Engineer: The target is the bacterial cobalamin biosynthesis protein CbiX: MDVRRFLKGMDKNQNAAVLIVGHGSTVNPDSSAPTWIHAREIQGRKIFGDVRCAFWKEEPSLRDARFFFDDKTIRKVFVVPNFISEGYFTQAVIPRELELKGPVTTRANGQISNQWATTRL

The starting nanobody, numbered sequentially along its chain, is: QVQLVESGGGLVQAGGSLRLSCAASGIDIEDFDMAWYRQDPGKQRALVARINSSGNTYYDDSVKGRFTISRDNAKNTVHLQMNSLKPEDTAVYYCNAYDRREAEYYWGQGTQVTVSS

Computed backbone of the complex, before any changes:
């Protein structure tokens, strides 16, 4: 993932959040480090109100990620896959675990409502 | 530097209660999202309950109505009150803190909860 490319042309929007999705590993705890480096770099630009990671094989789990954004000020979540290929994980696993129902999914969770959309790298 | 220390785990009969505590040092939890995760043997950790810096809470469906997460910012502690415990609640429970400003996660060492029938 190229953070500069992802951020190109984006205006500051504290009502938007980023969820970077990596694969992770149960064997190598360092496998998630590049994804966290990206998250910290994005957060340091102060563009978004919240920046988080989720992983298929590590914590925080992708399985739990649909519940991460519980701040009423977050109206939109950009889901950014951090995979070399866009195959099975981007097309099947991520939409399944986040319960995405198309290019834009509106979620309601108590008094919190926001839109989720996958953004290509 | 940052340390989260869980306590209050142990062995309890089904139907009983436990109160888990998480003491934080090296951070001021007032600015953090706090959570409890559980880990079953051979499985990944799973989110049980979360409380954000504004006091908004989330609970996994399996624990709603039985567990309550709370925070005491003055004492720098987070708690999980666990009522009506079931054998299925047996796991290692971990305290977790997330700093939204720095995109940093911190984990405790875990505390064992064992619920016997």
């Amino acid at each position: 993932m190229d953070v500069r490319r992802f951020l190109k042309g984006m205006d500051k929007n504290q009502n938007a959040a980023v969820l970077i999705v990596g694969h992770g590993s149960t064997v190598n705890p360092d496998s998630s480090a590049p994804t966290w480096i990206h998250a910290r770099e994005i957060q340091g630009r102060k563009i978004f109100g919240d920046v988080r990671c989720a992983f298929w094989k590590e914590e925080p789990s992708l399985r739990d990620a649909r519940f991460f954004f519980d701040d009423k000020t977050i109206r939109k979540v950009f889901v950014v896959p951090n995979f070399i290929s866009e195959g099975y994980f981007t097309q099947a696993v991520i939409p399944r675990e986040l319960e995405l129902k198309g290019p834009v999914t509106t979620r309601a969770n108590g008094q919190i409502s926001n839109q989720w959309a996958t953004t290509r790298l | 530097q940052v340390q989260l220390v869980e306590s209050g785990g142990g062995l309890v009969q089904a139907g009983g209660s436990l109160r888990l505590s998480c003491a934080a040092s090296g951070i001021d939890i007032e600015d953090f999202d706090m959570a409890w995760y559980r880990q079953d043997p051979g499985k990944q950790r799973a989110l049980v309950a979360r409380i954000n810096s504004s006091g908004n809470t989330y609970y996994d469906d399996s624990v709603k109505g039985r567990f309550t997460i709370s925070r005491d910012n003055a004492k720098n502690t987070v708690h999980l009150q666990m009522n009506s415990l079931k054998p299925e609640d047996t796991a290692v429970y971990y305290c977790n803190a997330y700093d939204r400003r720095e995109a940093e996660y911190y984990w405790g060492q875990g505390t064992q909860v064992t619920v016997s029938s």

Analyst: All structures and binding effects here are model predictions, so experiments might show something different.

Engineer: Is the nanobody variant with Glu102Asn and Ala103Val, both in CDR3, predicted to bind more tightly than the starting sequence?

Analyst: Yes, more tightly. Ala103 rests against the target's helical Ala39 and Arg40. The larger valine also reaches target Trp36 and Gln43, and its backbone hydrogen-bonds to Arg40. Position 102 only grazes Arg40 either way, so fuller packing at 103 is the likelier cause, though neither mutation appears alone. This variant becomes the parent sequence.

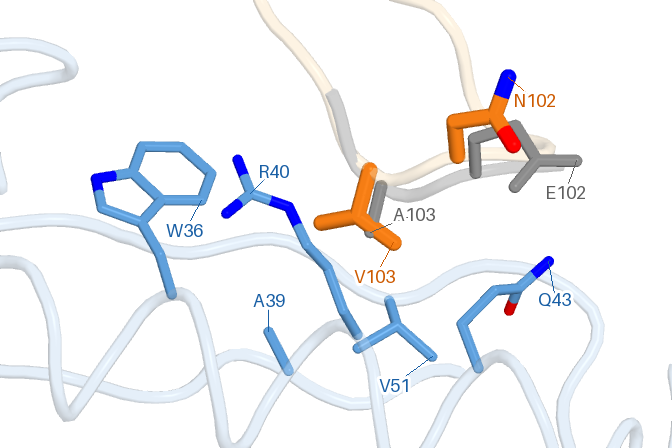
Ala103Val and Glu102Asn near target Trp36, Ala39, Arg40 and Gln43, with old side chains gray, new ones orange and target residues blue. Dashes in these pictures mark polar contacts in a single prediction; some don't hold up in repeat predictions, and the text doesn't count them.

Engineer: Are Asp33Arg in CDR1 and Tyr105Leu in CDR3 a predicted improvement on the parent sequence?

Analyst: No, a large step backward, with no reliable pose. Asp33 forms a salt bridge with target Arg52, while Tyr105 lies against target Trp36 and Pro60. Arginine at 33 would face another positive charge, a plausible cause, but this pair cannot separate the two effects.

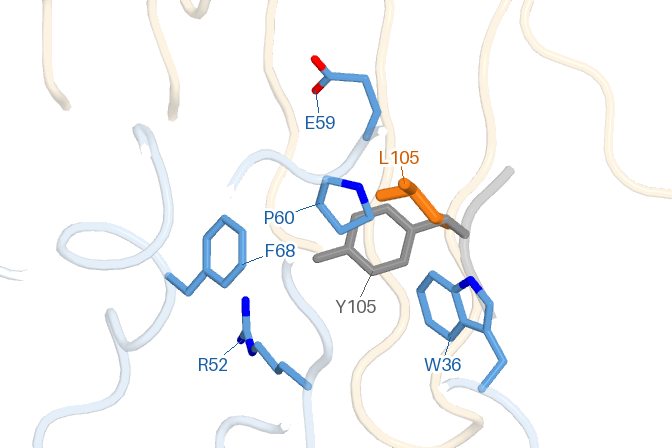
Tyr105Leu with target Trp36, Pro60 and their neighbors.

Engineer: Do Tyr58Ile in CDR2 and Arg100Glu in CDR3 leave the target held more firmly in the model?

Analyst: No, far less firmly, and the binder's placement becomes uncertain. Tyr58 contacts target Phe67, and Arg100 forms salt bridges with target Asp50 and Asp71. Glutamate could be repelled by those acidic loop residues, although the isoleucine may also contribute.

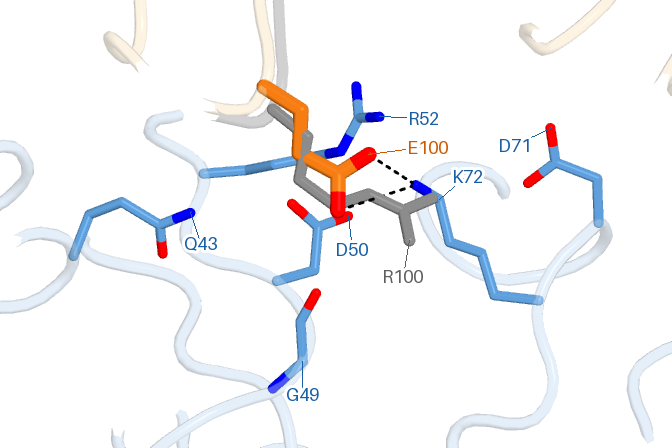
Arg100Glu with target Gln43, Asp50, Arg52 and Asp71.

Engineer: Is the Tyr98Leu variant, in CDR3, predicted to bind more tightly?

Analyst: No, far less tightly, without a dependable pose. Tyr98 lies against Arg52 on a target strand and hydrogen-bonds to the backbone of neighboring Val51. Leucine has neither a flat ring nor a hydroxyl, which suggests that one or both help anchor the binder.

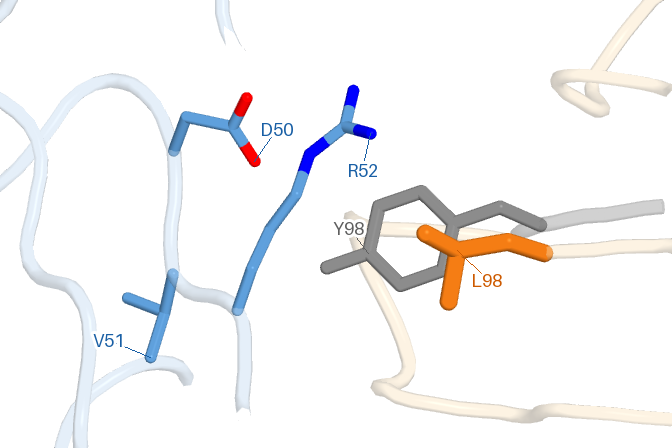
Tyr98Leu with target Asp50, Val51 and Arg52.

Engineer: Does Tyr105Phe count as a predicted improvement?

Analyst: No, it is roughly equal. Phenylalanine keeps the packing against target Trp36 and Pro60, so the hydroxyl seems dispensable. Elsewhere, binder Asn52 gains contact with target Asp70, while the framework loses polar links to target Glu58 and Glu59. The parent sequence keeps tyrosine.

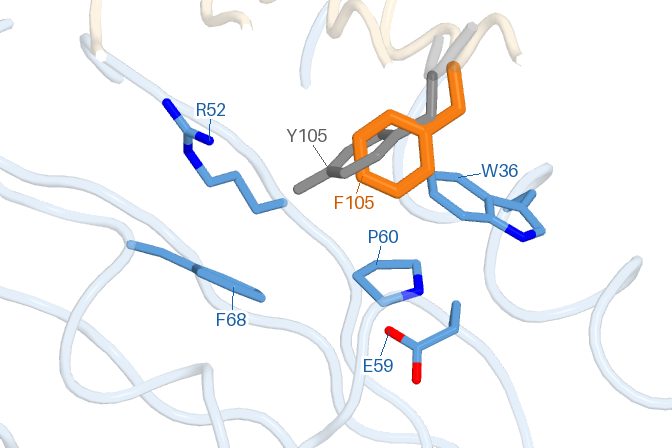
Tyr105Phe with target Trp36, Glu59 and Pro60.

Engineer: Does Arg101His in CDR3 give a firmer modelled hold?

Analyst: No, about as firm. Both side chains merely brush target Gln43, so this position probably contributes little. A new backbone hydrogen bond from binder Asn102 to target Arg40 brings no clear benefit, and the mutation is not kept.

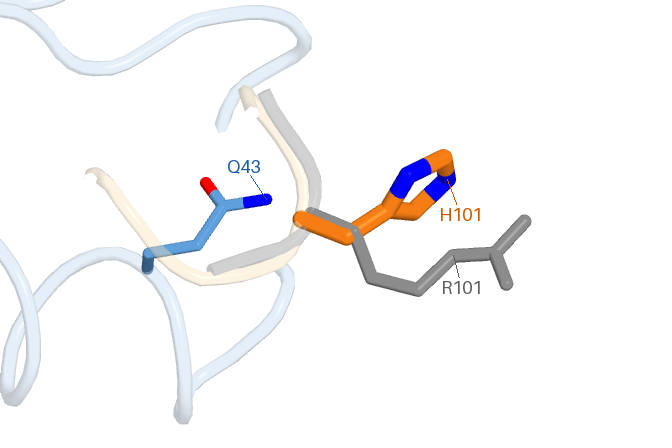
Arg101His with target Gln43.

Engineer: Is binding predicted to be tighter with Tyr58Leu and Tyr98Ile?

Analyst: No, far weaker, and no trustworthy pose emerges. The mutations remove the rings that meet target Phe67 and Arg52, respectively. Given the result for Tyr98Leu, another aliphatic residue at 98 could be explanation enough, so we learn little about position 58.

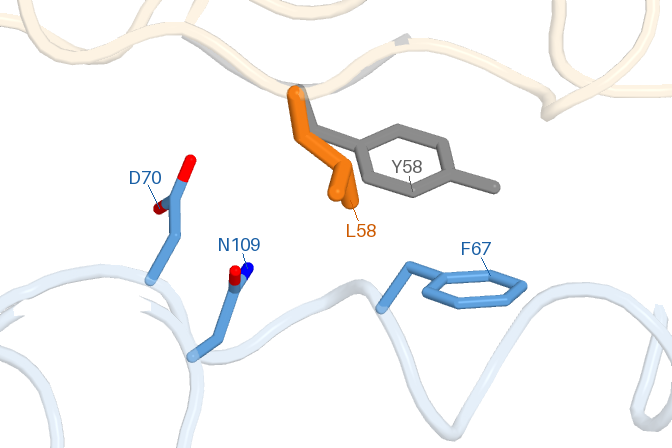
Tyr58Leu laid onto the parent sequence's pose, with target Phe67, Asp70 and Asn109.

Engineer: Is Tyr58Gln on its own a predicted improvement?

Analyst: Yes, an improvement. Tyrosine contacts only target Phe67, whereas glutamine keeps that contact, adds target Asp70 and hydrogen-bonds to target Asn109. Binder Leu47 and Arg50 also settle against Phe67, and binder Asn52 against Asp70. A slimmer, flexible amide seems to suit this partly polar patch and let its neighbors close in. Gln58 joins the parent sequence.

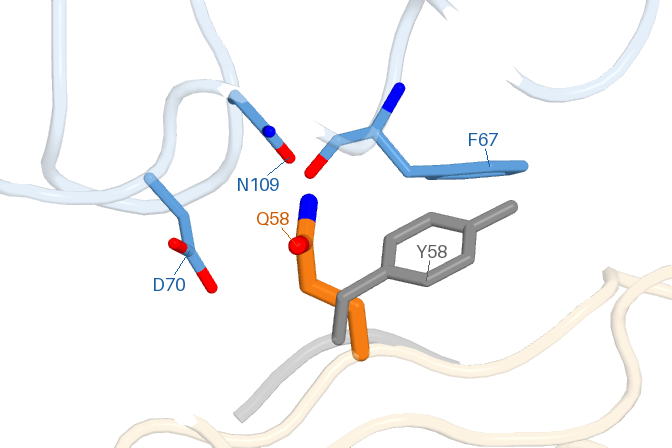
Tyr58Gln with target Phe67, Asp70 and Asn109.

Engineer: Do Asn52Gly in CDR2 and Arg101Leu leave the target bound more firmly in the prediction?

Analyst: No, less firmly. Asn52 packs against target Asp70 and hydrogen-bonds to it, while glycine hardly reaches it. Binder Gln58 loses Asp70 too, and binder Leu47 loses contacts with target Asp64 and Phe67. Position 101 stays peripheral, so the missing asparagine is the likelier cause.

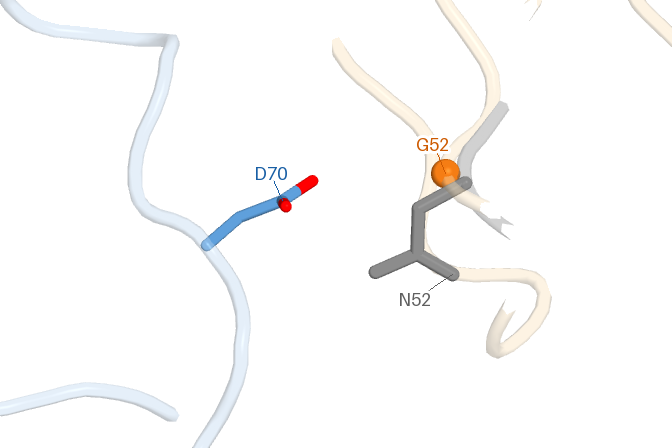
Asn52Gly with target Asp70.

Engineer: Is the Asp33Gln variant expected to bind more tightly?

Analyst: No, far less tightly. The salt bridge to target Arg52 becomes a neutral hydrogen bond, and binder Gln44 and Arg45 lose polar links to target Glu58 and Glu59. A new hydrogen bond from binder Tyr98 to target Asp50 does not compensate. I infer that Arg52 favors a short, negatively charged partner here.

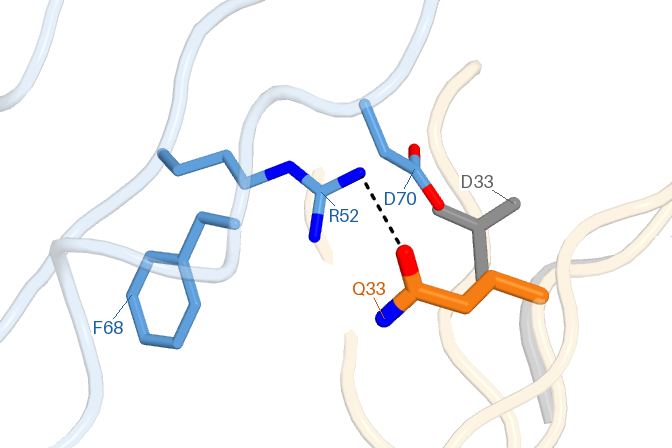
Asp33Gln with target Arg52, Phe68 and Asp70.

Engineer: Do Asn52Lys and Gln58Val improve the prediction?

Analyst: No, they are a large step backward. Lysine forms a salt bridge with target Asp70 but brings positive charge close to target Arg52. Valine still touches target Phe67 and Asp70 but cannot make glutamine's hydrogen bond to Asn109. Binder Arg50 also loses target Phe67, and binder Arg100 its bridge to target Asp71. Either mutation could be responsible.

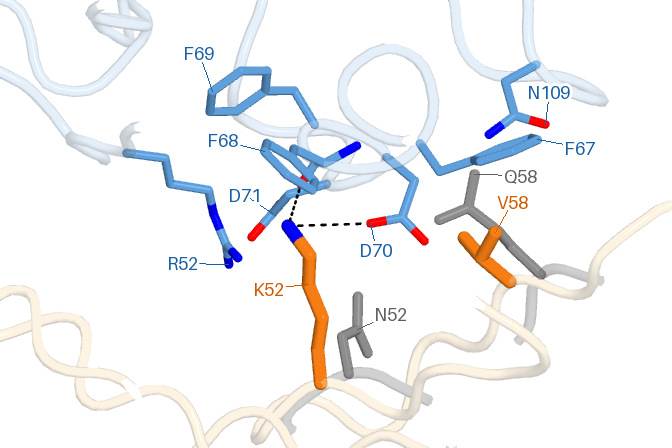
Asn52Lys and Gln58Val with target Arg52, Phe67, Asp70 and Asn109.

Engineer: Is the modelled hold firmer with Arg100Gly and Val103Lys?

Analyst: No, less firm. Glycine gives up the salt bridges to target Asp50 and Asp71. Lysine picks up Asp50 and hydrogen-bonds to target Gln43 and Val51, but lacks valine's contact with Ala39 and backbone bond to Arg40. Binder Tyr98 loses its bond to Val51, and binder Gln58 its bond to Asn109. The lysine may be displacing useful interactions, or glycine may loosen the loop.

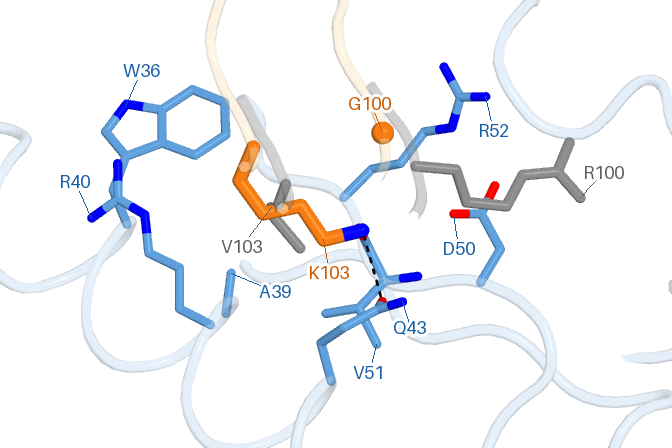
Val103Lys and Arg100Gly with target Trp36, Arg40, Gln43, Asp50 and Val51.

Engineer: Is the variant with Asn56Val and Tyr59Phe, both in CDR2, predicted to bind more tightly?

Analyst: No, about as tightly. Asn56 skims target Asp70 and Ile112, and valine skims only Asp70. Either ring at 59 makes just glancing contact with target Phe67. These edge positions appear tolerant, and the parent sequence stays as it is.

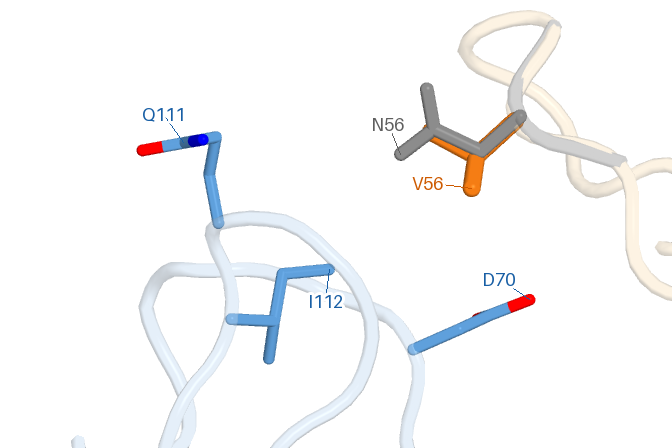
Asn56Val with target Asp70, Gln111 and Ile112.

Engineer: Are Ser54Glu in CDR2 and Tyr105Leu a predicted improvement?

Analyst: Yes, an improvement, and both are carried forward. Leucine preserves the packing against target Trp36 and Pro60, and binder Gln44 gains contact with target Glu59. Ser54 has no steady partner, while glutamate sits near the like charge of target Asp71. The contacts do not really explain the gain, and neither mutation can take sole credit. Leucine's acceptability here does point to Asp33Arg as the trouble in their earlier pairing.

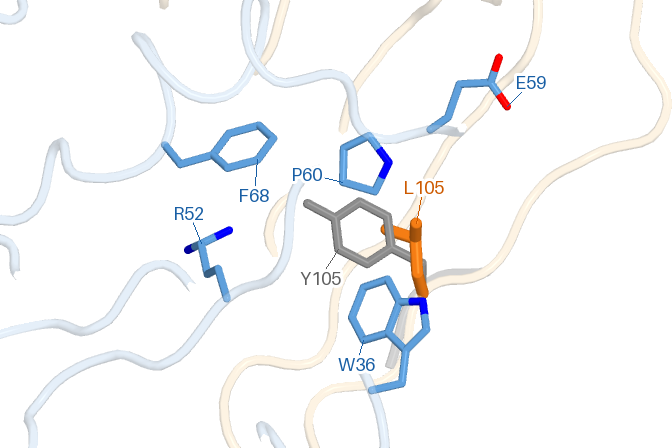
Tyr105Leu with target Trp36, Glu59 and Pro60.

Engineer: Do Arg100Leu and Leu105Val leave the target more firmly bound in the model?

Analyst: No, far less firmly. Leucine at 100 retains the backbone bond to target Gln43 and contact with Asp50, but puts a nonpolar group beside acidic residues where arginine makes salt bridges. The shorter Val105 touches target Trp36 but no longer reaches Pro60. Either change, or both, could account for the drop.

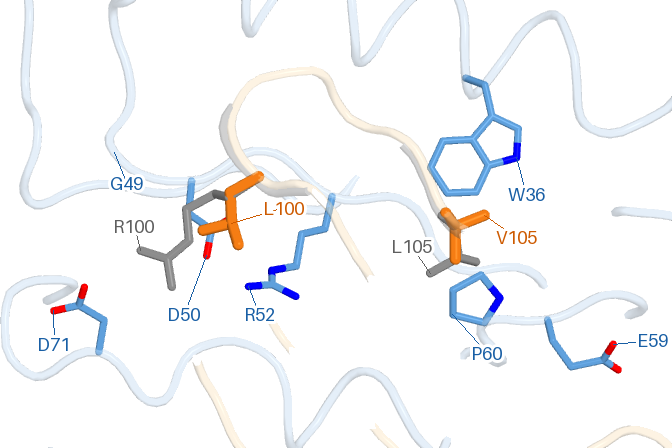
Arg100Leu and Leu105Val with target Trp36, Asp50, Pro60 and Asp71.

Engineer: Is tighter binding predicted for Arg101Gly with Glu104Arg in CDR3?

Analyst: No, it is about the same. Position 101 still only grazes target Gln43. Glu104 has little contact with target Arg40, and arginine brings a like charge near it with no evident net cost, perhaps because it can turn toward solvent. Added CDR2 contacts with target Asp70 and Asn109 yield no clear gain, and neither mutation is kept.

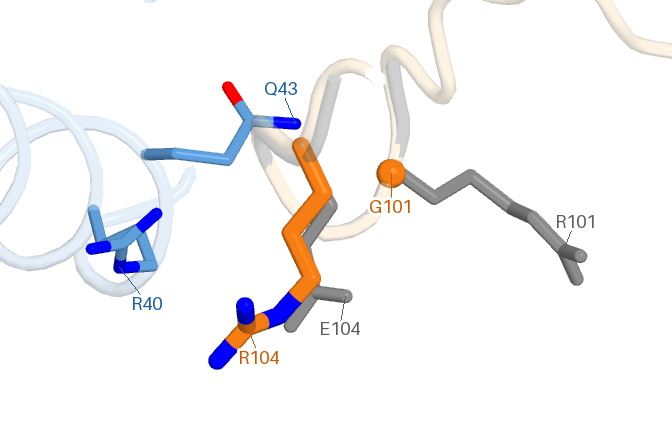
Glu104Arg and Arg101Gly with target Arg40 and Gln43.

Engineer: Would Tyr98Ile with Leu105Met be a predicted improvement?

Analyst: No, a large step backward, leaving no credible pose. Isoleucine cannot reproduce tyrosine's hydrogen bond to target Val51 or lay a ring against Arg52. Methionine's fit at target Trp36 and Pro60 cannot be judged. Every variant replacing Tyr98 loses its pose, so I suspect that mutation most.

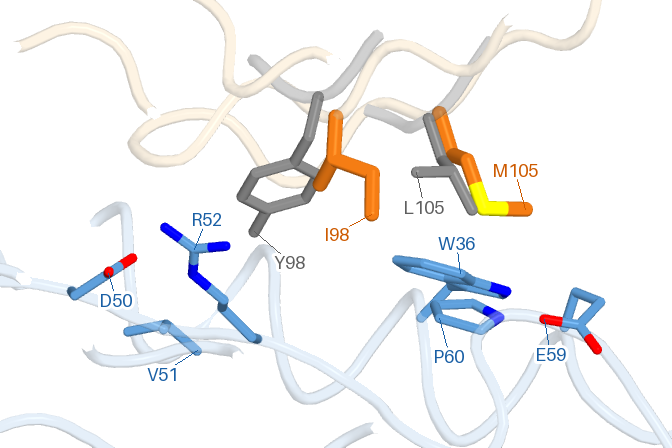
Leu105Met and Tyr98Ile with target Trp36, Val51, Arg52 and Pro60.

Engineer: Do Asp33Glu and Gln58Tyr give a firmer computed hold?

Analyst: No, a far weaker one. Glutamate keeps the salt bridge to target Arg52, but the longer side chain lies near acidic target Asp70. Tyrosine still touches target Phe67 but gives up glutamine's hydrogen bonds to its backbone and to Asn109, along with the Asp70 contact. Binder Leu47 loses Phe67 as well. Undoing the earlier gain at 58 probably explains part of this, and the extra length at 33 may add to it.

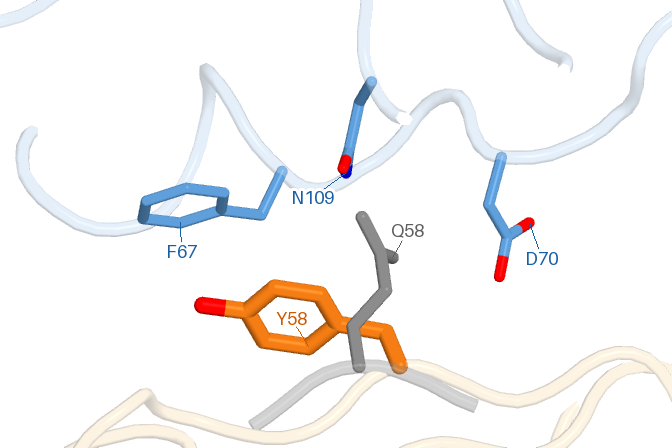
Gln58Tyr with target Phe67, Asp70 and Asn109.

Engineer: Is the variant with Arg100Ala and Arg101Lys predicted to bind more tightly?

Analyst: No, about as tightly, so it is not adopted. Alanine loses the salt bridges to target Asp50 and Asp71 but keeps the backbone bond to Gln43. Lys101 remains peripheral, and binder Asn52 gains a bond to the backbone of target Asp70. Arginine's bridges therefore seem dispensable. The earlier setbacks involving position 100 may reflect the particular replacements or their partner mutations.

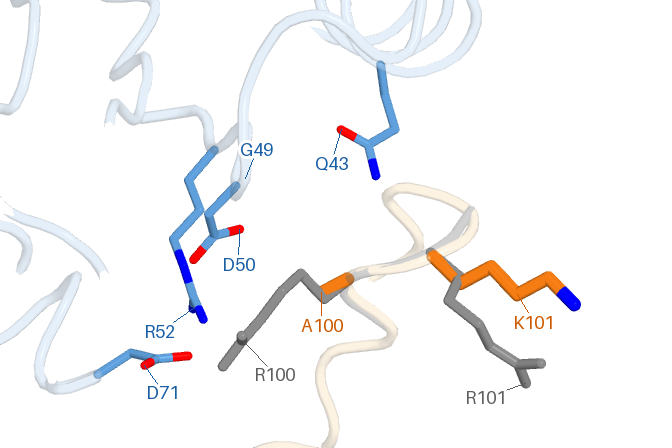
Arg100Ala and Arg101Lys with target Gln43, Asp50, Arg52 and Asp71.

Engineer: Which design is best overall?

Analyst: The one carrying Ser54Glu, Tyr58Gln, Glu102Asn, Ala103Val and Tyr105Leu. It is predicted to bind far better than the starting nanobody, with moderate confidence in the interface.

Its sequence is: QVQLVESGGGLVQAGGSLRLSCAASGIDIEDFDMAWYRQDPGKQRALVARINSEGNTQYDDSVKGRFTISRDNAKNTVHLQMNSLKPEDTAVYYCNAYDRRNVELYWGQGTQVTVSS

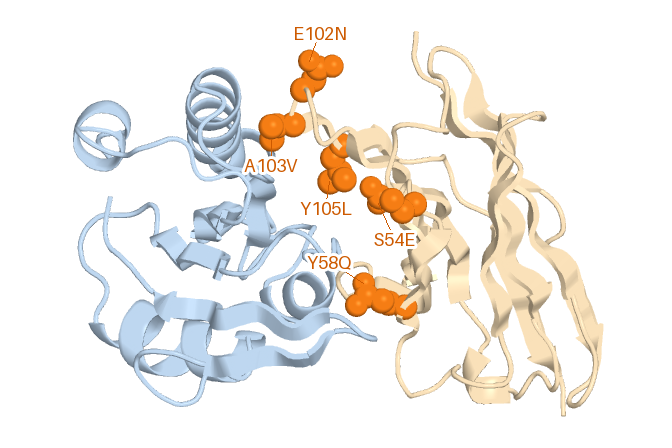
The whole final complex, with the target pale blue, the binder pale orange and side chains that differ from the start as orange spheres.

Engineer: What does this target want from a binder?

Analyst: Around target Arg52, the predictions favor a short acid at binder position 33 and a tyrosine at 98, which also hydrogen-bonds to the target's Val51 backbone. At target Phe67, Asp70 and Asn109, they favor amides, with glutamine at 58 and probably asparagine at 52. The target's Trp36 helix appears to suit nonpolar packing, from valine at 103 and from leucine or an aromatic ring at 105, long enough to reach target Pro60.

Binder Gln44, Arg45, Leu47, Arg50 and Trp107 support the interface along target residues 57 to 70, though no variant replaces them. Binder positions 56, 59, 101 and 104 look tolerant, and 100 accepts arginine or alanine, both of which keep the backbone bond to target Gln43.

The predictions argue most clearly against giving up the acid at 33 or putting an aliphatic residue at 98. With less certainty, because the mutations come in pairs, they disfavor glutamate at 33, glycine or lysine at 52, glutamate, glycine or leucine at 100, lysine at 103 and valine at 105. An added salt bridge is no guarantee of better predicted binding here, especially when neighboring packing and hydrogen bonds are lost with it.